# Nanobody replacements against a bacterial Roadblock/LAMTOR2 domain-containing protein

Target sequence: MGGRDPVHLFDKLTANSPFLGAVVLDAQGLVLAGSLDLGEARAELLGAILNTAVAEARRTTELLGLGAWDGLLMDCADATLHVSALDDETVVLLAAGTDAPAGWIVRTAERARELARSFMEVTT

Starting nanobody and first reference, numbered sequentially along the chain: QVQLQESGGGSVQAGGSLRLSCVASGSTRNIGVMDWYRQAPGKQRELVAGITKDGHPYYGDFVKGRFTISRDNAKNTVYLQMDSLKPEDTAVYYCAADLLTEDFDFIEYWGHGTQVTVSS

Every structure and outcome here is a computed prediction, not a laboratory measurement.

## p.Val33Met/p.Phe104Tyr/p.Phe106Trp

Enlarging these three side chains is predicted to impair binding. In CDR1, Met33 adds target Arg107 and Arg111 to valine's contact with Glu110. In CDR3, however, Tyr104 keeps target Leu115 and Phe119 but loses Gly2, Leu9 and Ser118, while Trp106 trades Leu115 for Glu114. The reduced hydrophobic packing may outweigh the new contacts, and the starting design remains the reference.

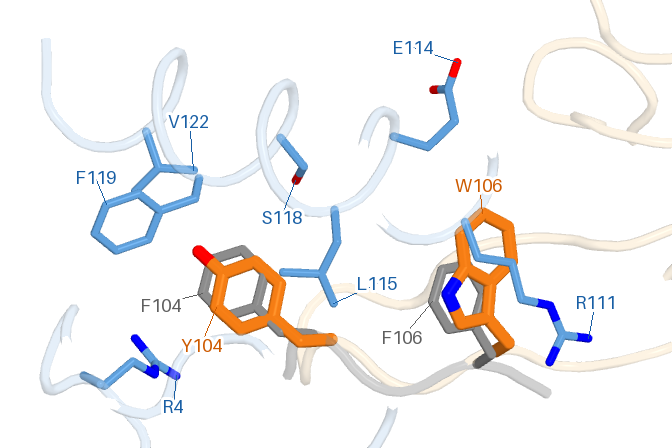
p.Phe104Tyr/p.Phe106Trp near target Arg111, Leu115 and Phe119, with old side chains gray, new ones orange and target residues blue. These views use one predicted model apiece and draw its polar contacts as dashes; the text counts only contacts that most of the models share.

## p.His56Tyr/p.Tyr58Leu/p.Glu108Asp

Predicted binding is much weaker for this candidate, which cannot be placed reliably on the target. In the reference, CDR2's His56 hydrogen-bonds to Asp70 in a target loop, and Tyr58 lies against target Gly103, Val106 and Arg107. CDR3's Glu108 forms a salt bridge with that arginine. Leucine offers less surface and aspartate less reach, though either may be secondary to the change at 56.

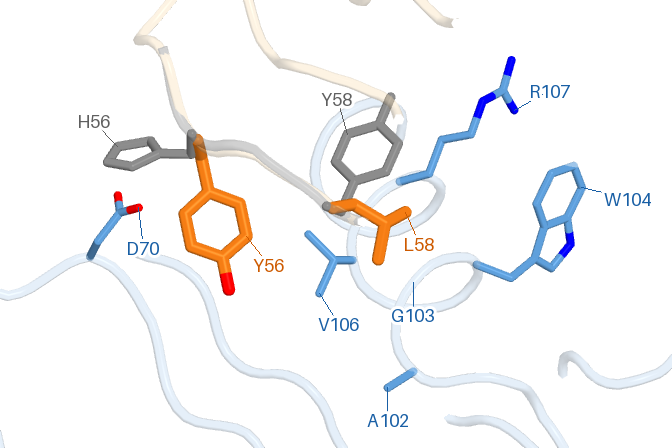
p.Tyr58Leu/p.His56Tyr overlaid on the reference pose, near target Asp70, Val106 and Arg107.

## p.Asp98Tyr/p.Leu100Phe

Two new aromatic rings in CDR3 are expected to hurt greatly, and no dependable complex emerges. The reference pairs Asp98 with target Arg111 and rests Leu100 on target Glu114 and Leu115. Tyrosine cannot preserve the salt bridge, and the added bulk may crowd this helical surface.

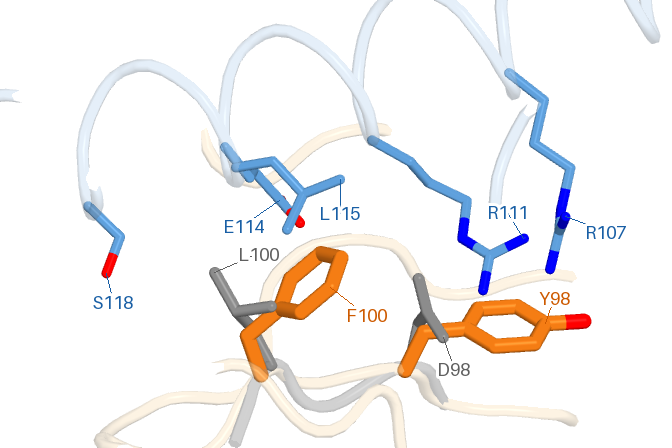
p.Leu100Phe/p.Asp98Tyr overlaid on the reference pose, near target Arg111, Glu114 and Leu115.

## p.Tyr59His/p.Leu100Tyr

With these CDR2 and CDR3 replacements, predicted binding is weaker. Binder position 59 only grazes target Gly103 either way, and Tyr100 keeps leucine's partners, target Glu114 and Leu115. Elsewhere, binder Val33 loses target Glu110 and binder Phe104 loses target Leu115. The larger ring may disturb neighboring packing, since the replaced residues' own contacts explain little.

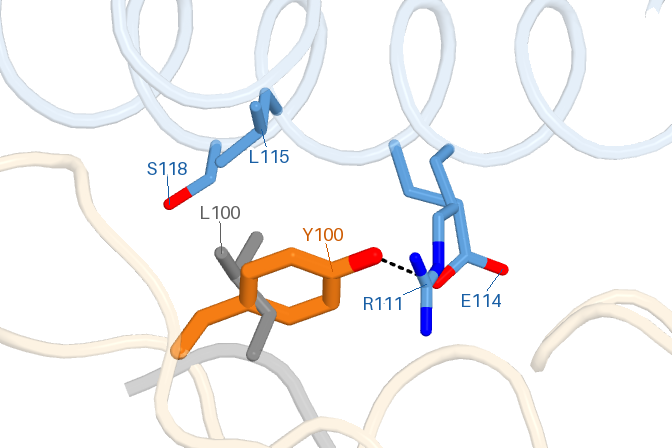
p.Leu100Tyr near target Glu114 and Leu115.

## p.Phe104Lys/p.Phe106Glu

Charging these CDR3 positions is predicted to impair binding severely and leaves the pose uncertain. Both reference phenylalanines cover target Leu115, with Phe104 also reaching target Leu9 and Phe119. Burying charges against such nonpolar side chains is probably costly.

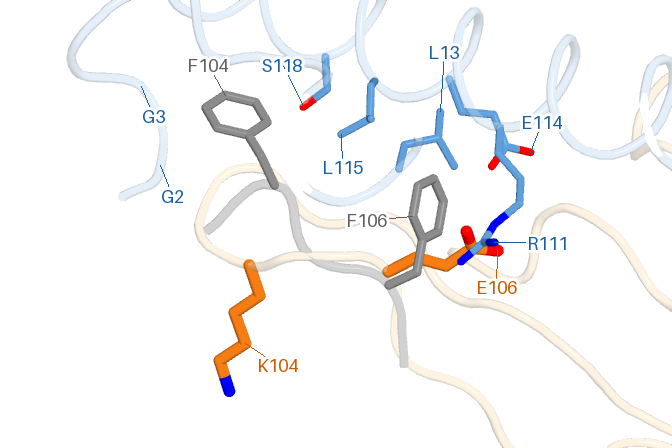
p.Phe104Lys/p.Phe106Glu overlaid on the reference pose, near target Arg111, Leu115 and Ser118.

## p.Val33Tyr/p.Asp54Trp/p.Asp105Met

This candidate, altered in all three CDRs, has far weaker predicted binding and no trustworthy pose. It removes the salt bridges from binder Asp54 to target Arg113 and from binder Asp105 to target Lys12. It also puts a large ring where Val33 meets target Glu110. Lost charge pairing and crowding are both plausible causes.

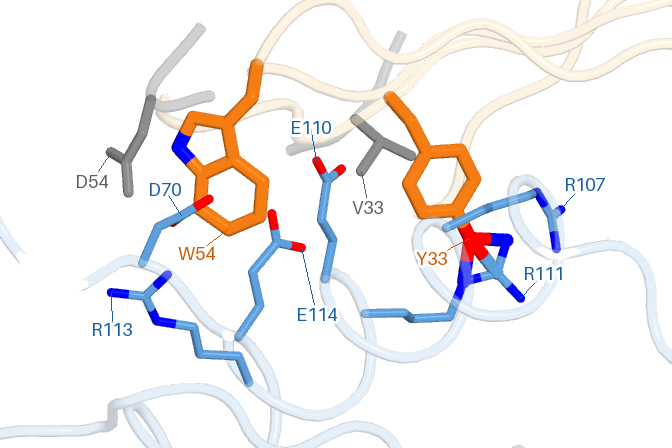
p.Val33Tyr/p.Asp54Trp near target Glu110, Arg111 and Arg113.

## p.Thr52Glu/p.Tyr59Phe/p.Asp105Ser

Together these replacements are expected to hurt badly, with no reliable placement on the target. CDR2's Thr52 sits against target Glu110, so glutamate there could bring like charges together. Ser105 gives up the salt bridge to target Lys12. Binder Tyr59 has so little contact that losing its hydroxyl seems a less likely cause.

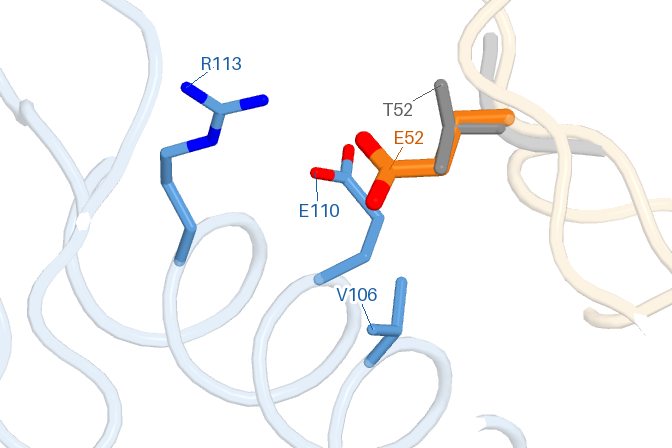
p.Thr52Glu overlaid on the reference pose, near target Val106, Glu110 and Arg113.

## p.Asn30Arg/p.His56Arg

Arginines at these CDR1 and CDR2 positions are predicted to improve binding. Binder residue 30 makes no lasting contact before or after. Arg56 turns histidine's hydrogen bond with target Asp70 into a salt bridge, despite approaching the positively charged target Arg113. That pairing is the likelier source of the gain, although neither replacement is tested alone. This candidate becomes the reference.

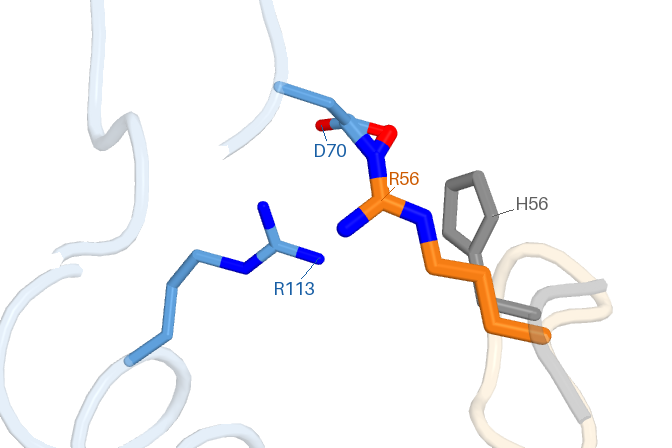
p.His56Arg near target Asp70 and Arg113.

## p.Thr52Arg/p.Glu108Tyr

Predicted binding is far weaker with this pair, and the pose is unresolved. Arg52 might seem to complement target Glu110, but it is much larger than threonine and target Arg113 is nearby. Tyr108 also removes the salt bridge to target Arg107. As with glutamate, a long charged side chain may fit poorly at binder position 52.

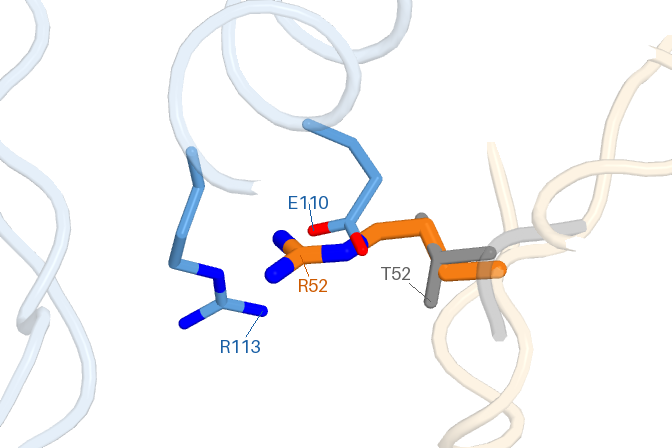
p.Thr52Arg overlaid on the reference pose, near target Glu110 and Arg113.

## p.Tyr59Ser/p.Phe106Lys

These replacements are predicted to impair binding heavily, leaving no credible complex. Binder Tyr59 is peripheral, whereas Phe106 packs against target Arg111 and Leu115. Lysine would bring positive charge beside the arginine and cover the leucine poorly. Both charges now appear in weaker candidates, suggesting that binder position 106 needs a nonpolar residue.

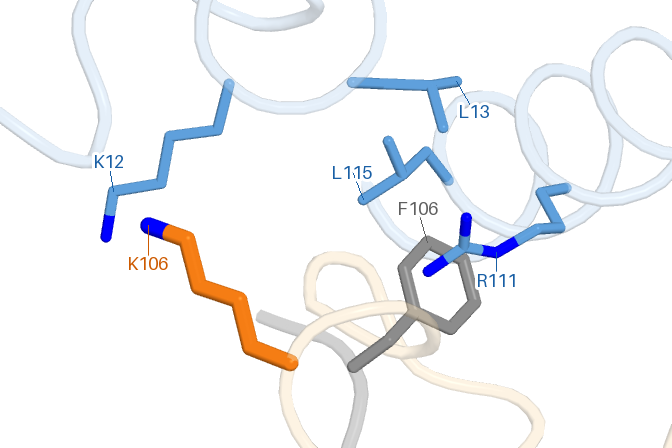
p.Phe106Lys overlaid on the reference pose, near target Lys12, Arg111 and Leu115.

## p.Gly32Arg/p.Val33Ile/p.Phe104Ile

This combination of CDR1 and CDR3 replacements is expected to help. Arg32 reaches target Glu114, where glycine has no steady contact, and Ile33 extends valine's packing from target Glu110 to Arg111. Ile104 lets go of target Leu9 but retains Leu115, Ser118 and Phe119, so an aromatic ring appears unnecessary.

Nearby, binder Asp35 gains a salt bridge to target Arg111, and framework Tyr37 hydrogen-bonds to target Arg107. Binder Asp54 loses its bridge to target Arg113, while binder Arg56 now pairs with target Glu110. The gain may come from this broader rearrangement, and all three replacements enter the reference.

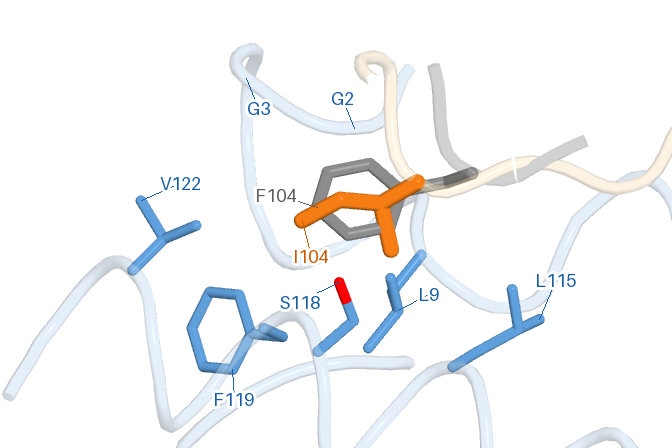
p.Phe104Ile near target Leu9, Leu115, Ser118 and Phe119.

## p.Asp35Gly/p.Arg56Thr/p.Asp105Arg

Here predicted binding is much weaker, and the candidate finds no convincing pose. Each replacement removes charge pairing: binder Asp35 with target Arg107 and Arg111, binder Arg56 with target Glu110, and binder Asp105 with target Lys12. The last is a charge reversal, which could turn attraction into repulsion.

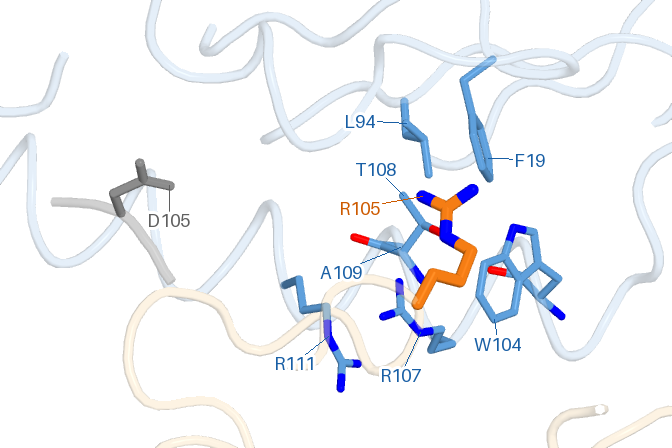
p.Asp105Arg overlaid on the reference pose, with target Trp104, Arg107 and Arg111.

## p.Asp35Asn/p.Arg56Lys/p.Tyr58Arg

This set is expected to hurt substantially, and its placement is unreliable. Asn35 keeps aspartate's shape without the charge that attracts target Arg107 and Arg111. Lys56 stays positive but has less reach than arginine. The reference's Tyr58 packs against target Val106, Arg107 and Glu110 and hydrogen-bonds to Arg111, so arginine there may be repelled by an already basic surface.

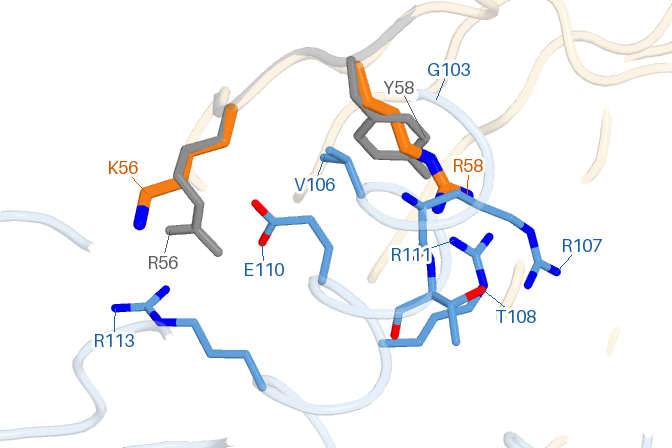
p.Tyr58Arg/p.Arg56Lys overlaid on the reference pose, near target Arg107, Glu110 and Arg111.

## p.Arg32His/p.Tyr59Gln/p.Leu100Val

The three replacements are predicted to impair binding sharply. His32 keeps arginine's contact with target Glu114 and adds Arg111, Gln59 still only brushes target Gly103, and Val100 packs on target Glu114, which leucine touches lightly. CDR3 also gains backbone hydrogen bonds to target Arg4.

However, binder Ile33 and Asp35 lose their contacts with target Arg111, and binder Tyr58 loses its packing on target Glu110. These central contacts may matter more than the additions, though they do not clearly explain so large a drop.

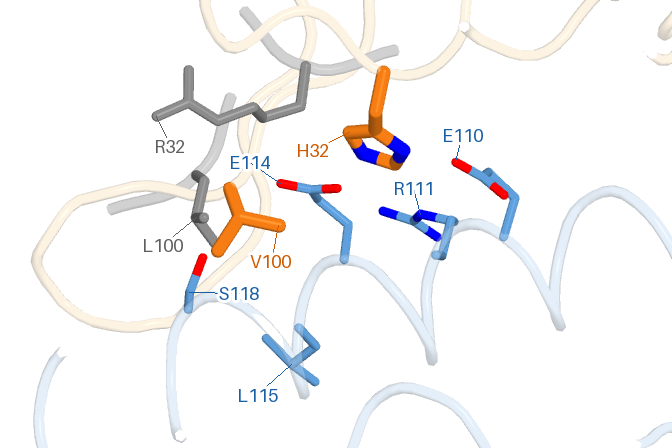
p.Arg32His/p.Leu100Val near target Arg111, Glu114 and Leu115.

## p.Ile33Val/p.Tyr58Arg/p.Asp98Gly

Predicted binding is far weaker for this candidate, with no well-defined pose. All three reference residues engage target Arg111: Ile33 by packing, Tyr58 by a hydrogen bond and Asp98 by a salt bridge. Valine at 33 is compatible with the earlier references' poses, so the lost acid and the new positive charge are the stronger suspects.

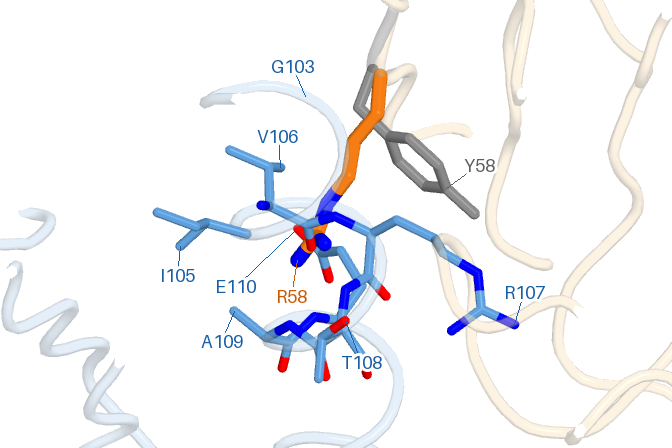
p.Tyr58Arg overlaid on the reference pose, near target Val106, Arg107 and Glu110.

## p.Pro57Thr/p.Asp103Glu/p.Phe106Leu

With one replacement in CDR2 and two in CDR3, predicted binding is stronger. Binder residue 57 has no steady contact in either form, and residue 103 shifts from grazing target Met1 to grazing Arg4. Leu106 preserves phenylalanine's packing on target Arg111 and Leu115 and adds a backbone hydrogen bond to target Lys12.

Binder Ile33, Leu100 and Ile104 gain packing on target Glu114, Ser118 and Val122, respectively, although binder Asp35 loses its bridge to target Arg107. The smaller leucine may let CDR3 settle closer, but its contribution is not isolated. This candidate is the new reference.

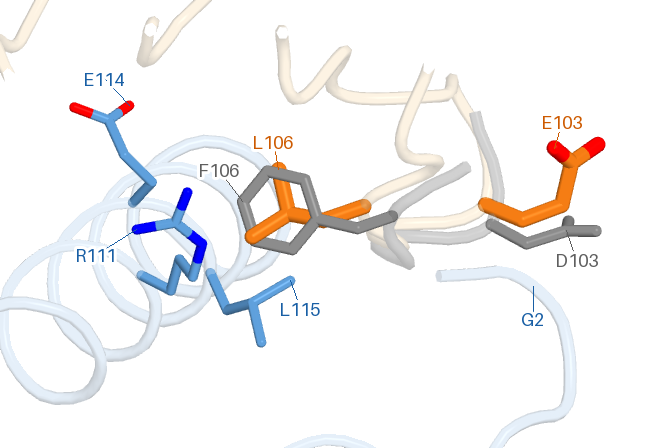
p.Phe106Leu/p.Asp103Glu near target Gly2, Arg111 and Leu115.

## p.Arg32Asn/p.Tyr58Phe

These CDR1 and CDR2 replacements are expected to hurt considerably, and the complex is no longer predicted with confidence. Binder Arg32 forms a salt bridge with target Glu114 in the reference, which asparagine cannot reproduce. Phe58 keeps the ring but lacks the hydroxyl that probably supplies the hydrogen bond to target Arg111. Either loss could matter.

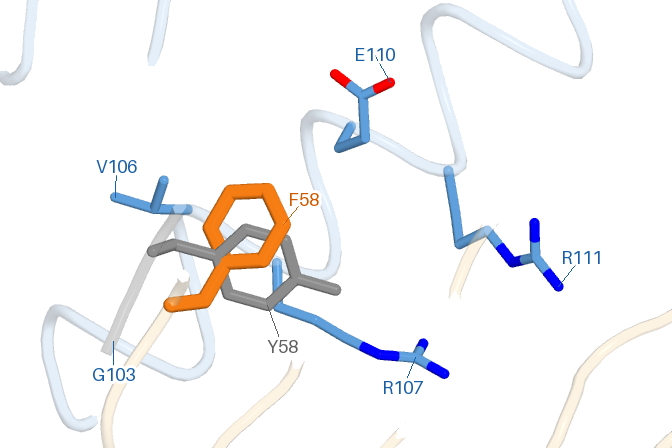
p.Tyr58Phe near target Val106, Arg107, Glu110 and Arg111.

## p.Tyr58Met/p.Glu103Ile

This pair is predicted to impair binding. Met58 retains tyrosine's packing on target Val106, Arg107 and Glu110 but loses the hydrogen bond to Arg111. Binder residue 103 stays marginal, brushing target Met1 instead of Arg4. The missing hydrogen bond is a plausible cause, and the reference is kept.

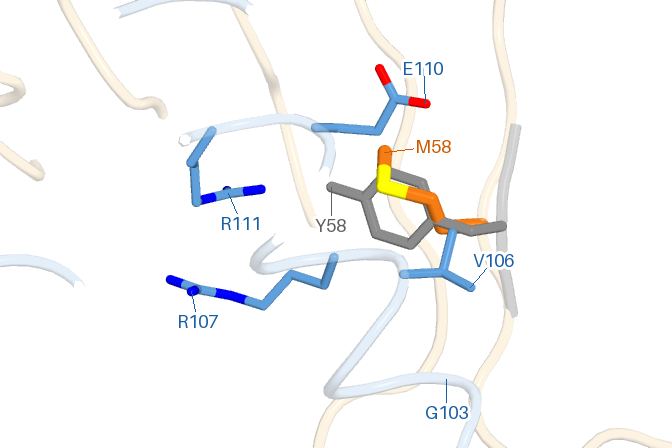
p.Tyr58Met near target Val106, Arg107, Glu110 and Arg111.

## Overall best design

The last reference is the best design, carrying p.Asn30Arg/p.Gly32Arg/p.Val33Ile/p.His56Arg/p.Pro57Thr/p.Asp103Glu/p.Phe104Ile/p.Phe106Leu. Its predicted binding is much stronger than the starting design's, and its interface is modelled with confidence.

Final sequence: QVQLQESGGGSVQAGGSLRLSCVASGSTRRIRIMDWYRQAPGKQRELVAGITKDGRTYYGDFVKGRFTISRDNAKNTVYLQMDSLKPEDTAVYYCAADLLTEEIDLIEYWGHGTQVTVSS

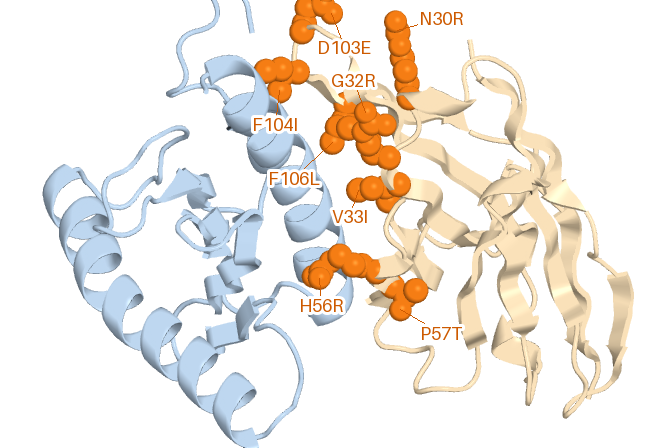
The final complex, with the target pale blue, the binder pale orange and side chains that differ from the start as orange spheres.

## What the predictions favor against this target

The predictions favor charge matching along the target's helical face. Binder Asp35 and Asp98 pair with target Arg111, Glu108 with target Arg107, and Asp105 with target Lys12. In the opposite direction, binder Arg32 pairs with target Glu114, and Arg56 with target Asp70 and Glu110.

For packing, they favor branched aliphatic side chains: binder Ile104 against target Leu115, Phe119 and Val122, Leu106 against target Arg111 and Leu115, and Ile33 against target Glu110, Arg111 and Glu114. Binder Tyr58 combines packing with a hydrogen bond, and every candidate replacing it has weaker predicted binding. Framework residues also contribute, with Tyr37 at target Arg107, Leu47 at target Trp104 and Arg107, and Asp61 at target Pro101 to Gly103.

The predictions argue against removing the binder's paired charges, placing charges at 52, 58, 104 or 106, and adding larger rings at 33, 100, 104 or 106. Every candidate combines several replacements, so these preferences for individual positions remain inferences.